The binder covers a patch of β-strands and neighbouring loops on a PepSY domain-containing protein from Fibrella, a surface that mixes hydrophobic, polar and charged side chains.

Target sequence: MPQLTEQEVIKMAAQALQTHKMGFDPLEGFQARYVENKSLRDGQIDSVWIVSYVTPPSSFDQHDHFMYISDSRGEILYIITQSGYVG

Starting nanobody sequence: QVQLVESGGGLVQAGGSLRLSCAASGFTETLYSAYWYRQAPGKEREWVAAIYRHGGSPRYADSVKGRFTISRDNAKNTVYLQMNSLKPEDTAVYYCNVLVVDDDGDYHFYWGQGTQVTVSA

Here is the predicted structure of the unmutated complex.
């Protein structure tokens, strides 16, 4: 059972983007999925929410983004993009 | 072993059309999103078109809007770029880029080797 709700993690993602003055494509919006016991990039295992969104075109870049949020810690872990992760 | 093979490039006169294909093989993961990029001599690689997981509204760079159409055939794991009303400025090596999701929910990006498109005046 997740400790965070889908609405809560989408709100966390939207607030993080606003804080960093980053946009997202509103037609694609946010989607969230819960993954139990996910092996993370650092080798640790945690249950996570993965929030997907697309950035708006700024020049020639419009890419899928995947924000990983720890369910147990209630914090953003990292973002995976086409060019790597942002953590 | 995931492999992407672009095809359909070549030499065409301005105003002509080409259809590029990008066939993905060697994986069982779900094709999630697909992109086309291009790189002209002496220039940086630039994004051309994308089609996202929703399959709804493809997106295009301003320089190709109305002339190019991205599409995909999930049964064949193939992505297409229909290029109409070609201009000499469209001359470039075109690269396919795909995003797949594996059974563990991890996202992986793969690049093709590129296909040359040359548009003569």
């Amino acid at each position: 059972m997740p400790q965070l709700t889908e609405q809560e993690v989408i709100k966390m993602a939207a607030q993080a983007l606003q804080t960093h003055k980053m946009g997202f494509d509103p037609l694609e919006g946010f989607q969230a999925r819960y993954v139990e016991n996910k092996s993370l990039r650092d080798g640790q295992i945690d249950s996570v929410w993965i929030v997907s969104y697309v950035t708006p075109p700024s020049s020639f870049d419009q890419h899928d983004h995947f924000m990983y949020i720890s369910d147990s810690r209630g914090e953003i872990l990292y973002i995976i993009t086409q060019s790597g992760y942002v953590g | 072993q995931v492999q992407l093979v672009e095809s359909g490039g070549g030499l065409v006169q301005a105003g002509g059309s080409l259809r590029l294909s990008c066939a993905a093989s060697g994986f069982t993961e779900t094709l999630y999103s697909a992109y086309w990029y291009r790189q002209a001599p002496g220039k940086e690689r630039e994004w051309v078109a994308a089609i996202y997981r929703h399959g709804g509204s493809p997106r295009y760079a301003d320089s190709v809007k109305g002339r190019f159409t991205i599409s995909r055939d999930n049964a064949k794991n193939t992505v297409y770029l229909q290029m109409n009303s070609l201009k000499p400025e469209d001359t470039a090596v075109y690269y396919c880029n795909v995003l797949v999701v594996d059974d563990d929910g991890d996202y992986h990006f793969y690049w093709g080797q590129g296909t040359q498109v040359t548009v003569s005046a």

Every structure and outcome here comes from computation, not experiment. Numbering is sequential along each chain, rather than following an antibody scheme. Each candidate mutates the template, the best design so far, and is compared with it.

## Candidate 1: CDR1

Q: The binder's Y32 rests against target D64 and F66. Does Y to F at position 32 weaken or strengthen the predicted grip?

A: Neither, it is essentially unchanged, and the template stays. F32 still touches target F66, so the hydroxyl seems dispensable.

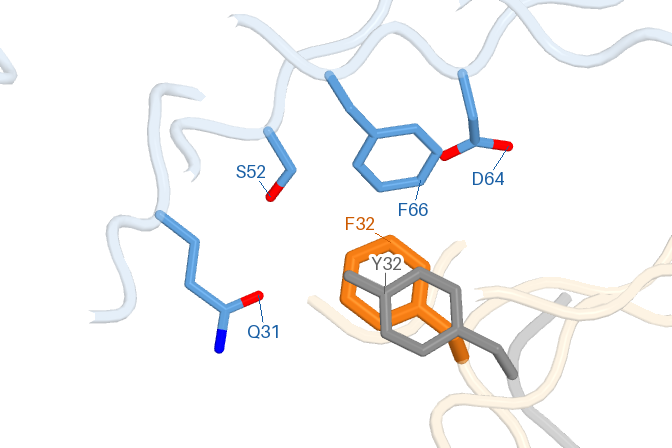
Y to F at position 32 near target D64 and F66, with the old side chain gray, the new one orange and target residues blue. The close-ups each come from a single predicted structure, whose polar contacts are dashed; the text counts only contacts that most of the models share.

## Candidate 2: CDR1

Q: The binder's Y35 touches target H63 and hydrogen-bonds to D64's side chain and backbone. Assume Y to D at position 35. Is binding predicted to drop?

A: Yes, sharply, and the template stays. The complex cannot be modelled reliably, but a short acid probably loses those bonds and repels target D64.

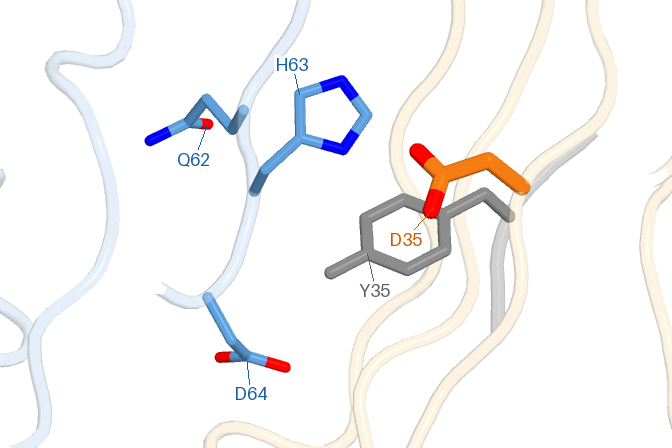
Y to D at position 35, with target Q62, H63 and D64.

## Candidate 3: CDR2

Q: The binder's R59 forms salt bridges with target D25 and E28. How does R to N at position 59 look for binding?

A: Unremarkable: predicted binding holds, and the template stays. N59 hydrogen-bonds to target Q62 instead, suggesting the charge is optional.

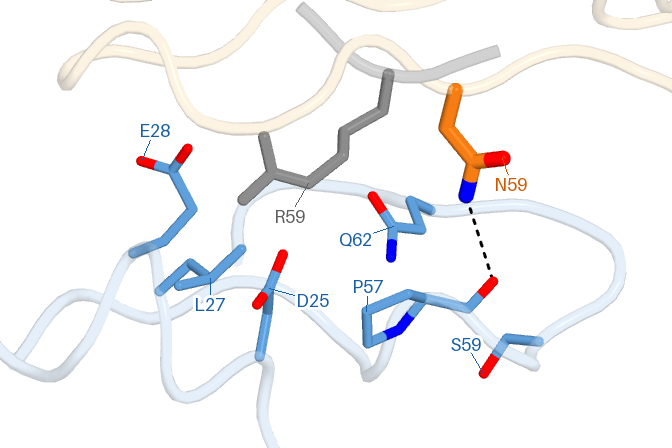
R to N at position 59, with target D25, E28 and Q62.

## Candidate 4: CDR3

Q: The binder's Y107 hydrogen-bonds to target R33 and lies against R33, I50 and F66. Does Y to H at position 107 loosen or tighten the modelled grip?

A: Neither, so the template stays. H107 touches target F66 and I80 and bonds to T81's backbone, apparently an even trade.

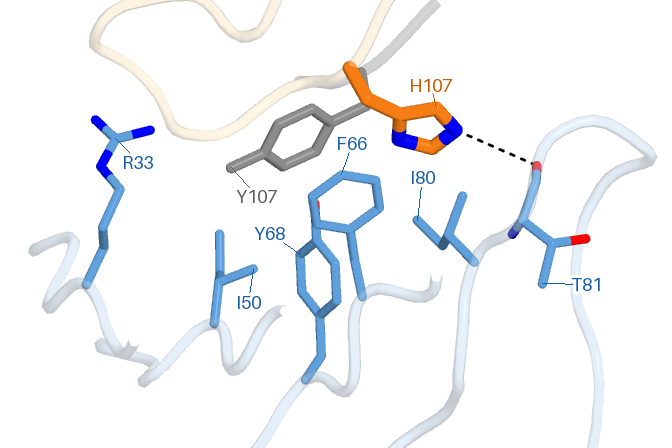
Y to H at position 107, with target R33, F66, I80 and T81.

## Candidate 5: CDR2

Q: The binder's Y52 touches target E28 and V54 and hydrogen-bonds to Q62's backbone. Assume Y to F at position 52. Is binding predicted to drop?

A: No, it is predicted to rise, and this becomes the template. F52 keeps target E28 and V54 and adds packing against Q62, H63 and D64. Without the hydroxyl, the ring may settle more snugly here.

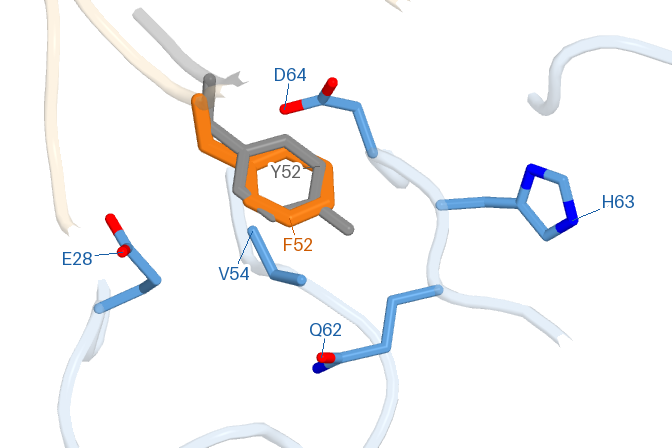
Y to F at position 52, with target E28, V54, Q62, H63 and D64.

## Candidate 6: CDR3

Q: The binder's F109 leans on target Q82. How does F to W at position 109 look for binding?

A: Promising: predicted binding improves, and the mutation joins the template. W109 spans target F66, I80, T81 and Q82, so the larger ring probably buries more hydrophobic surface.

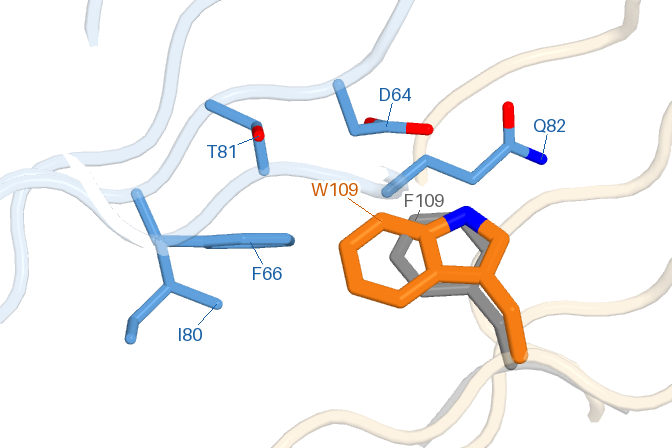
F to W at position 109, with target F66, I80, T81 and Q82.

## Candidate 7: CDR2

Q: The binder's F52 sits against target V54, Q62, H63 and D64. Does F to L at position 52 weaken or strengthen the predicted grip?

A: It weakens it greatly, and the template stays. L52 reaches only target V54. Hydrophobicity alone seems insufficient without a broad, flat ring.

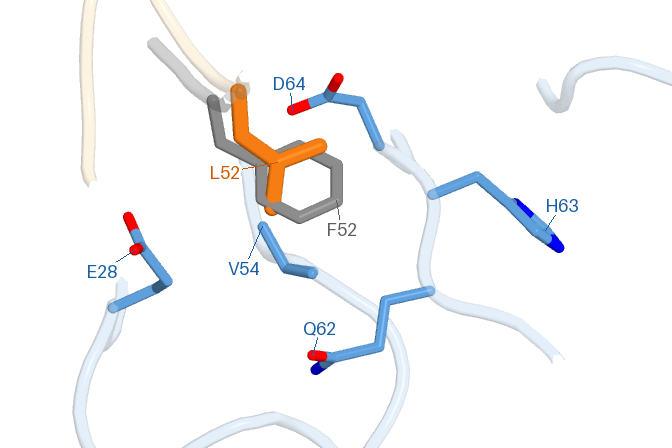
F to L at position 52, with target V54, Q62, H63 and D64.

## Candidate 8: CDR3

Q: The binder's D102 has no stable contact, while Y107 bonds to target R33 and touches I50 and F66. Assume D to S at position 102 and Y to P at position 107. Is binding predicted to drop?

A: No, it is predicted to rise, and both enter the template. P107 rests on target F66 and I80, and the backbones of binder S102 and D103 bond to target R33. Binder V101 gains target F66, and binder D104 pairs with target K38. The loop seems to resettle, though neither mutation can be credited alone.

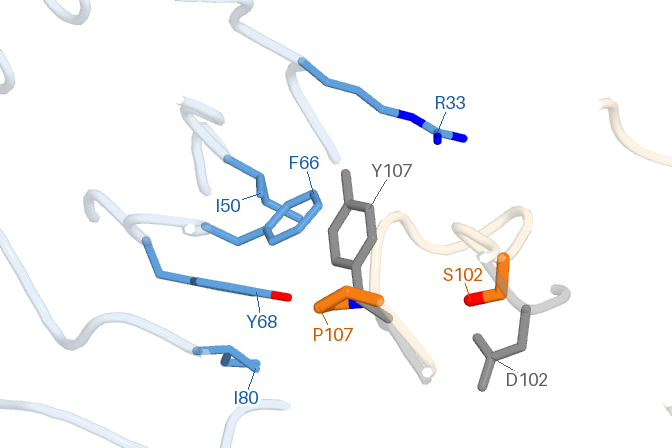
D to S at position 102 and Y to P at position 107, with target R33, F66 and I80.

## Candidate 9: CDR3

Q: The binder's W109 covers target F66, T81 and Q82. How does W to K at position 109 look for binding?

A: Poor; predicted binding deteriorates, and the template stays. K109 keeps target Q82 and bonds to S83's backbone, but a thin, charged chain probably cannot replace the ring against F66.

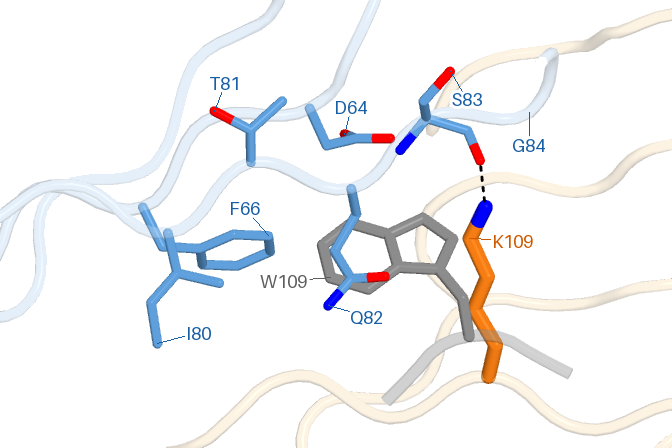
W to K at position 109, with target F66, Q82 and S83.

## Candidate 10: CDR3

Q: The binder's L99 touches target D64 and F66, and D104 forms a salt bridge with target K38. Do L to H at position 99 and D to V at position 104 loosen or tighten the modelled grip?

A: They loosen it greatly, and the template stays. H99 keeps target F66 and hydrogen-bonds to D64, while V104 only grazes target K38. Burying a polar ring, losing the salt bridge, or both could be responsible.

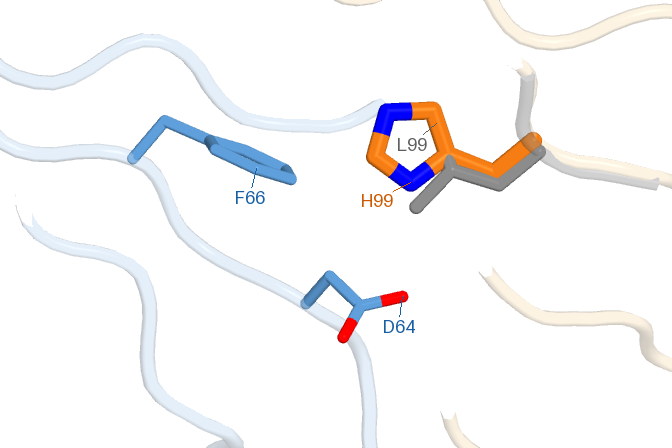
L to H at position 99, with target D64 and F66.

## Candidate 11: CDR2

Q: The binder's F52 touches target E28, V54 and Q62 through D64, and H54 hydrogen-bonds to target E28 and Q31. Assume F to N at position 52 and H to G at position 54. Is binding predicted to drop?

A: Yes, and the template stays. N52 offers only a hydrogen bond to target E28, and G54 makes no lasting contact. Either loss could explain the drop.

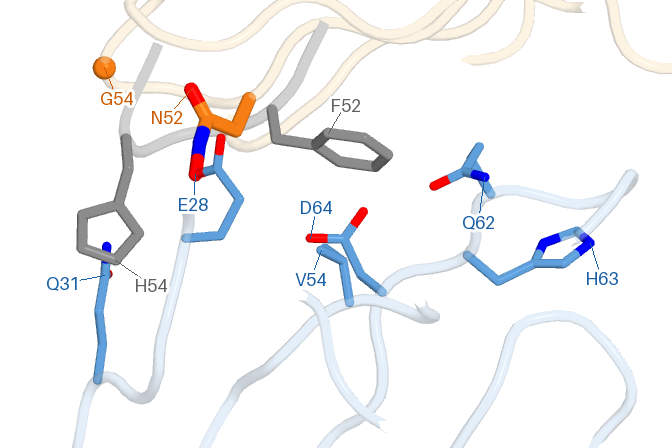
F to N at position 52 and H to G at position 54, with target E28, Q31 and V54.

## Candidate 12: CDR3

Q: The binder's P107 rests on target F66 and I80. How does P to Q at position 107 look for binding?

A: Unremarkable, with predicted binding unchanged, so the template stays. Q107 keeps target F66 and hydrogen-bonds to Y68, suggesting that proline's rigidity is not essential.

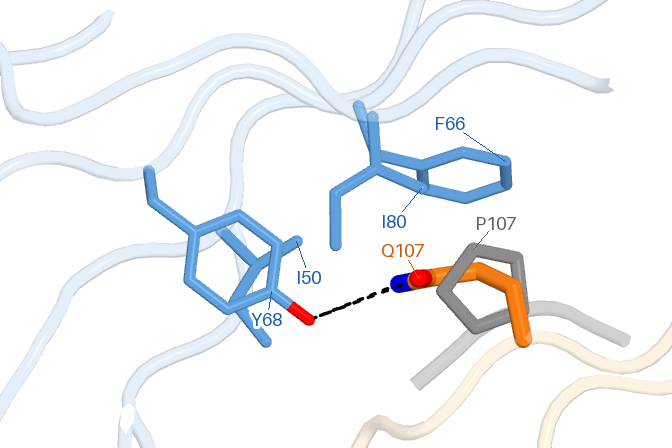
P to Q at position 107, with target F66, Y68 and I80.

## Candidate 13: CDR3

Q: Again the binder's P107 touches target F66 and I80. Does P to F at position 107 weaken or strengthen the predicted grip?

A: It weakens it greatly, and the template stays. F107 meets target I50, F66 and Y68, but binder V101, D104 and D106 lose their contacts with target F66, K38 and Y68, respectively. Earlier templates accommodate tyrosine here, so the ring may disturb only this arrangement of the loop.

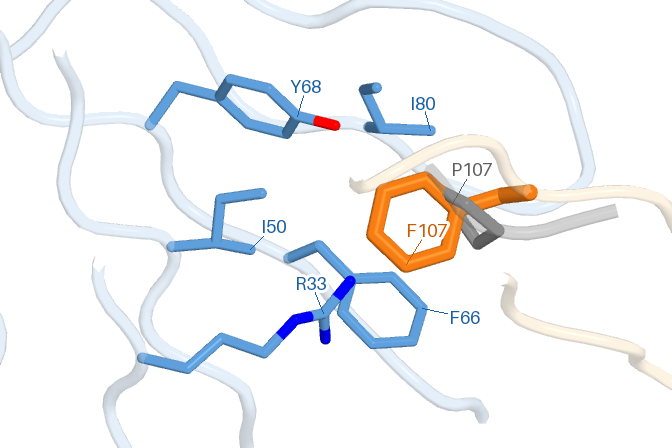
P to F at position 107, with target I50, F66 and Y68.

## Candidate 14: CDR2 and CDR3

Q: The binder's R59 pairs with target D25 and bonds to Q62, while D106 pairs with target K38 and bonds to Y68. Assume R to F at position 59 and D to T at position 106. Is binding predicted to drop?

A: Yes, and the template stays. F59 touches target D25, V54, P56, P57 and H63, and T106 hydrogen-bonds to target K38. The new packing apparently cannot offset the lost polar contacts, though each mutation's share is unknown.

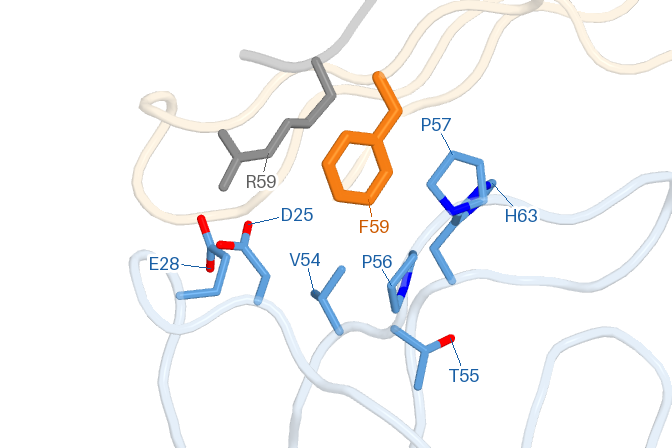
R to F at position 59, with target D25, V54, P56, P57 and H63.

## Candidate 15: CDR2

Q: The binder's G56 has no steady partner on the target. How does G to L at position 56 look for binding?

A: Unremarkable: predicted binding is level, and the template stays. L56 touches target L27, and its backbone bonds to E28. Binder F52 loses target Q62 and D64, however, which may cancel the gain.

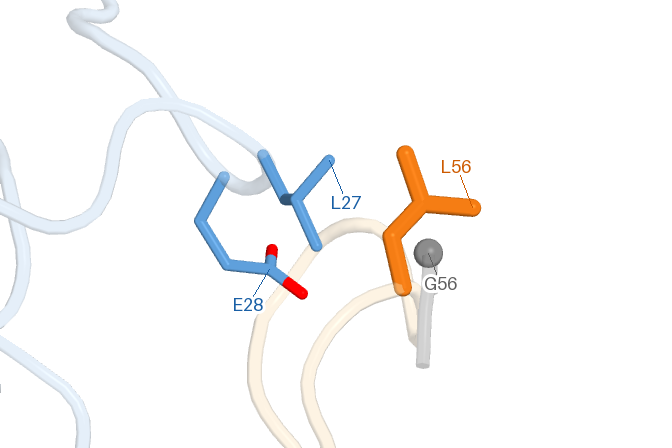
G to L at position 56, with target L27 and E28.

## Candidate 16: CDR3

Q: The binder's W109 lies across target F66, T81 and Q82. Does W to H at position 109 loosen or tighten the modelled grip?

A: It loosens it, and the template stays. H109 touches only target Q82, its smaller, more polar ring apparently falling short of F66.

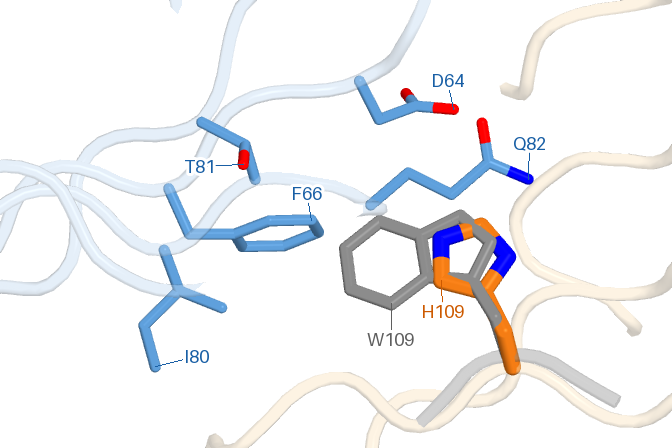
W to H at position 109, with target F66, T81 and Q82.

## Candidate 17: CDR3

Q: The binder's V101 touches target F66. Assume V to F at position 101. Is binding predicted to drop?

A: No, it is predicted to stay level, and the template is kept. F101 adds packing against target R33, perhaps offset by the loop losing its backbone bonds to R33 and binder D104's salt bridge with target K38.

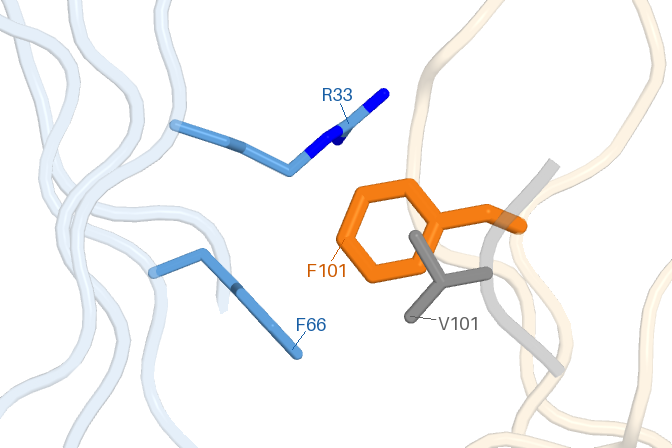
V to F at position 101, with target R33 and F66.

## Candidate 18: CDR2

Q: The binder's F52 contacts target E28, V54, Q62, H63 and D64. How does F to Y at position 52 look for binding?

A: Unremarkable, with predicted binding unchanged, so the template stays. Y52 keeps target E28, V54 and H63. The contacts do not explain why phenylalanine's earlier advantage disappears, but both rings seem to fit.

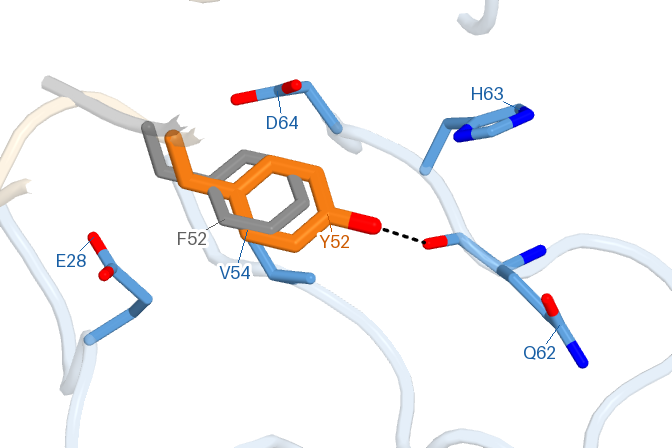
F to Y at position 52, with target E28, V54 and H63.

## Candidate 19: CDR2 and CDR3

Q: The binder's F52 touches target E28, V54 and Q62 through D64, and S102's backbone bonds to target R33. Do F to L at position 52 and S to L at position 102 weaken or strengthen the predicted grip?

A: They weaken it, and the template stays. L52 again reaches only target V54, and L102 scarcely meets target R33. Losing the ring is a likely cause, given candidate 7, but the effect of L102 is not isolated.

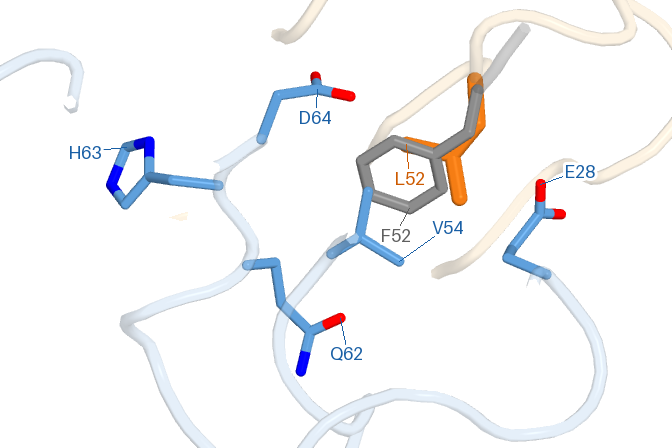
F to L at position 52, with target E28, V54, Q62, H63 and D64.

## What this target wants

The best design is candidate 8, carrying Y to F at position 52, D to S at position 102, Y to P at position 107 and F to W at position 109. It is predicted to bind far better than the starting nanobody, with a confidently modelled interface.

Final sequence: QVQLVESGGGLVQAGGSLRLSCAASGFTETLYSAYWYRQAPGKEREWVAAIFRHGGSPRYADSVKGRFTISRDNAKNTVYLQMNSLKPEDTAVYYCNVLVVSDDGDPHWYWGQGTQVTVSA

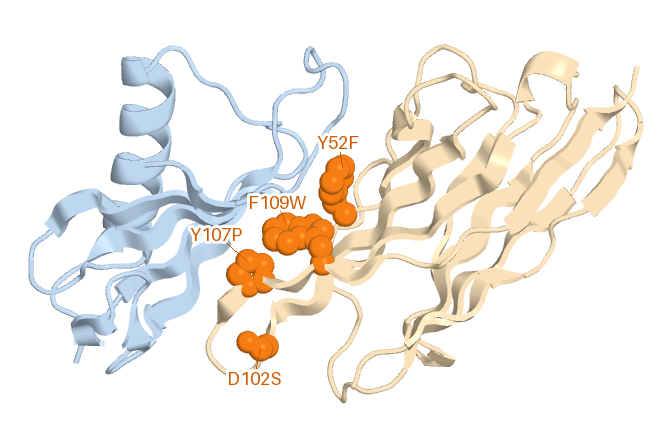
The whole final complex, with the target pale blue, the binder pale orange and side chains that differ from the start as orange spheres.

The predictions favor hydrophobic cover for target F66, supplied by binder Y32, L99, V101, P107 and W109. Binder position 109 does best with tryptophan, and position 52 with phenylalanine or tyrosine against target V54 and the loop around H63.

They also favor keeping the polar contacts around that core. Binder Y35 bonds to target D64, as does binder S33. Binder H54 holds target E28 and Q31, the CDR3 backbone meets target R33, and binder D104 and D106 pair with target K38. The evidence for binder H54 and those two acids comes only from paired mutations or indirect losses.

Binder positions 32, 56, 59 and 101 tolerate the single mutations tried, and position 107 accepts glutamine. The predictions argue against an acid at 35, leucine at 52, lysine or histidine at 109, and phenylalanine at 107 in the final loop. New contacts bring no predicted gain when they displace equally useful ones.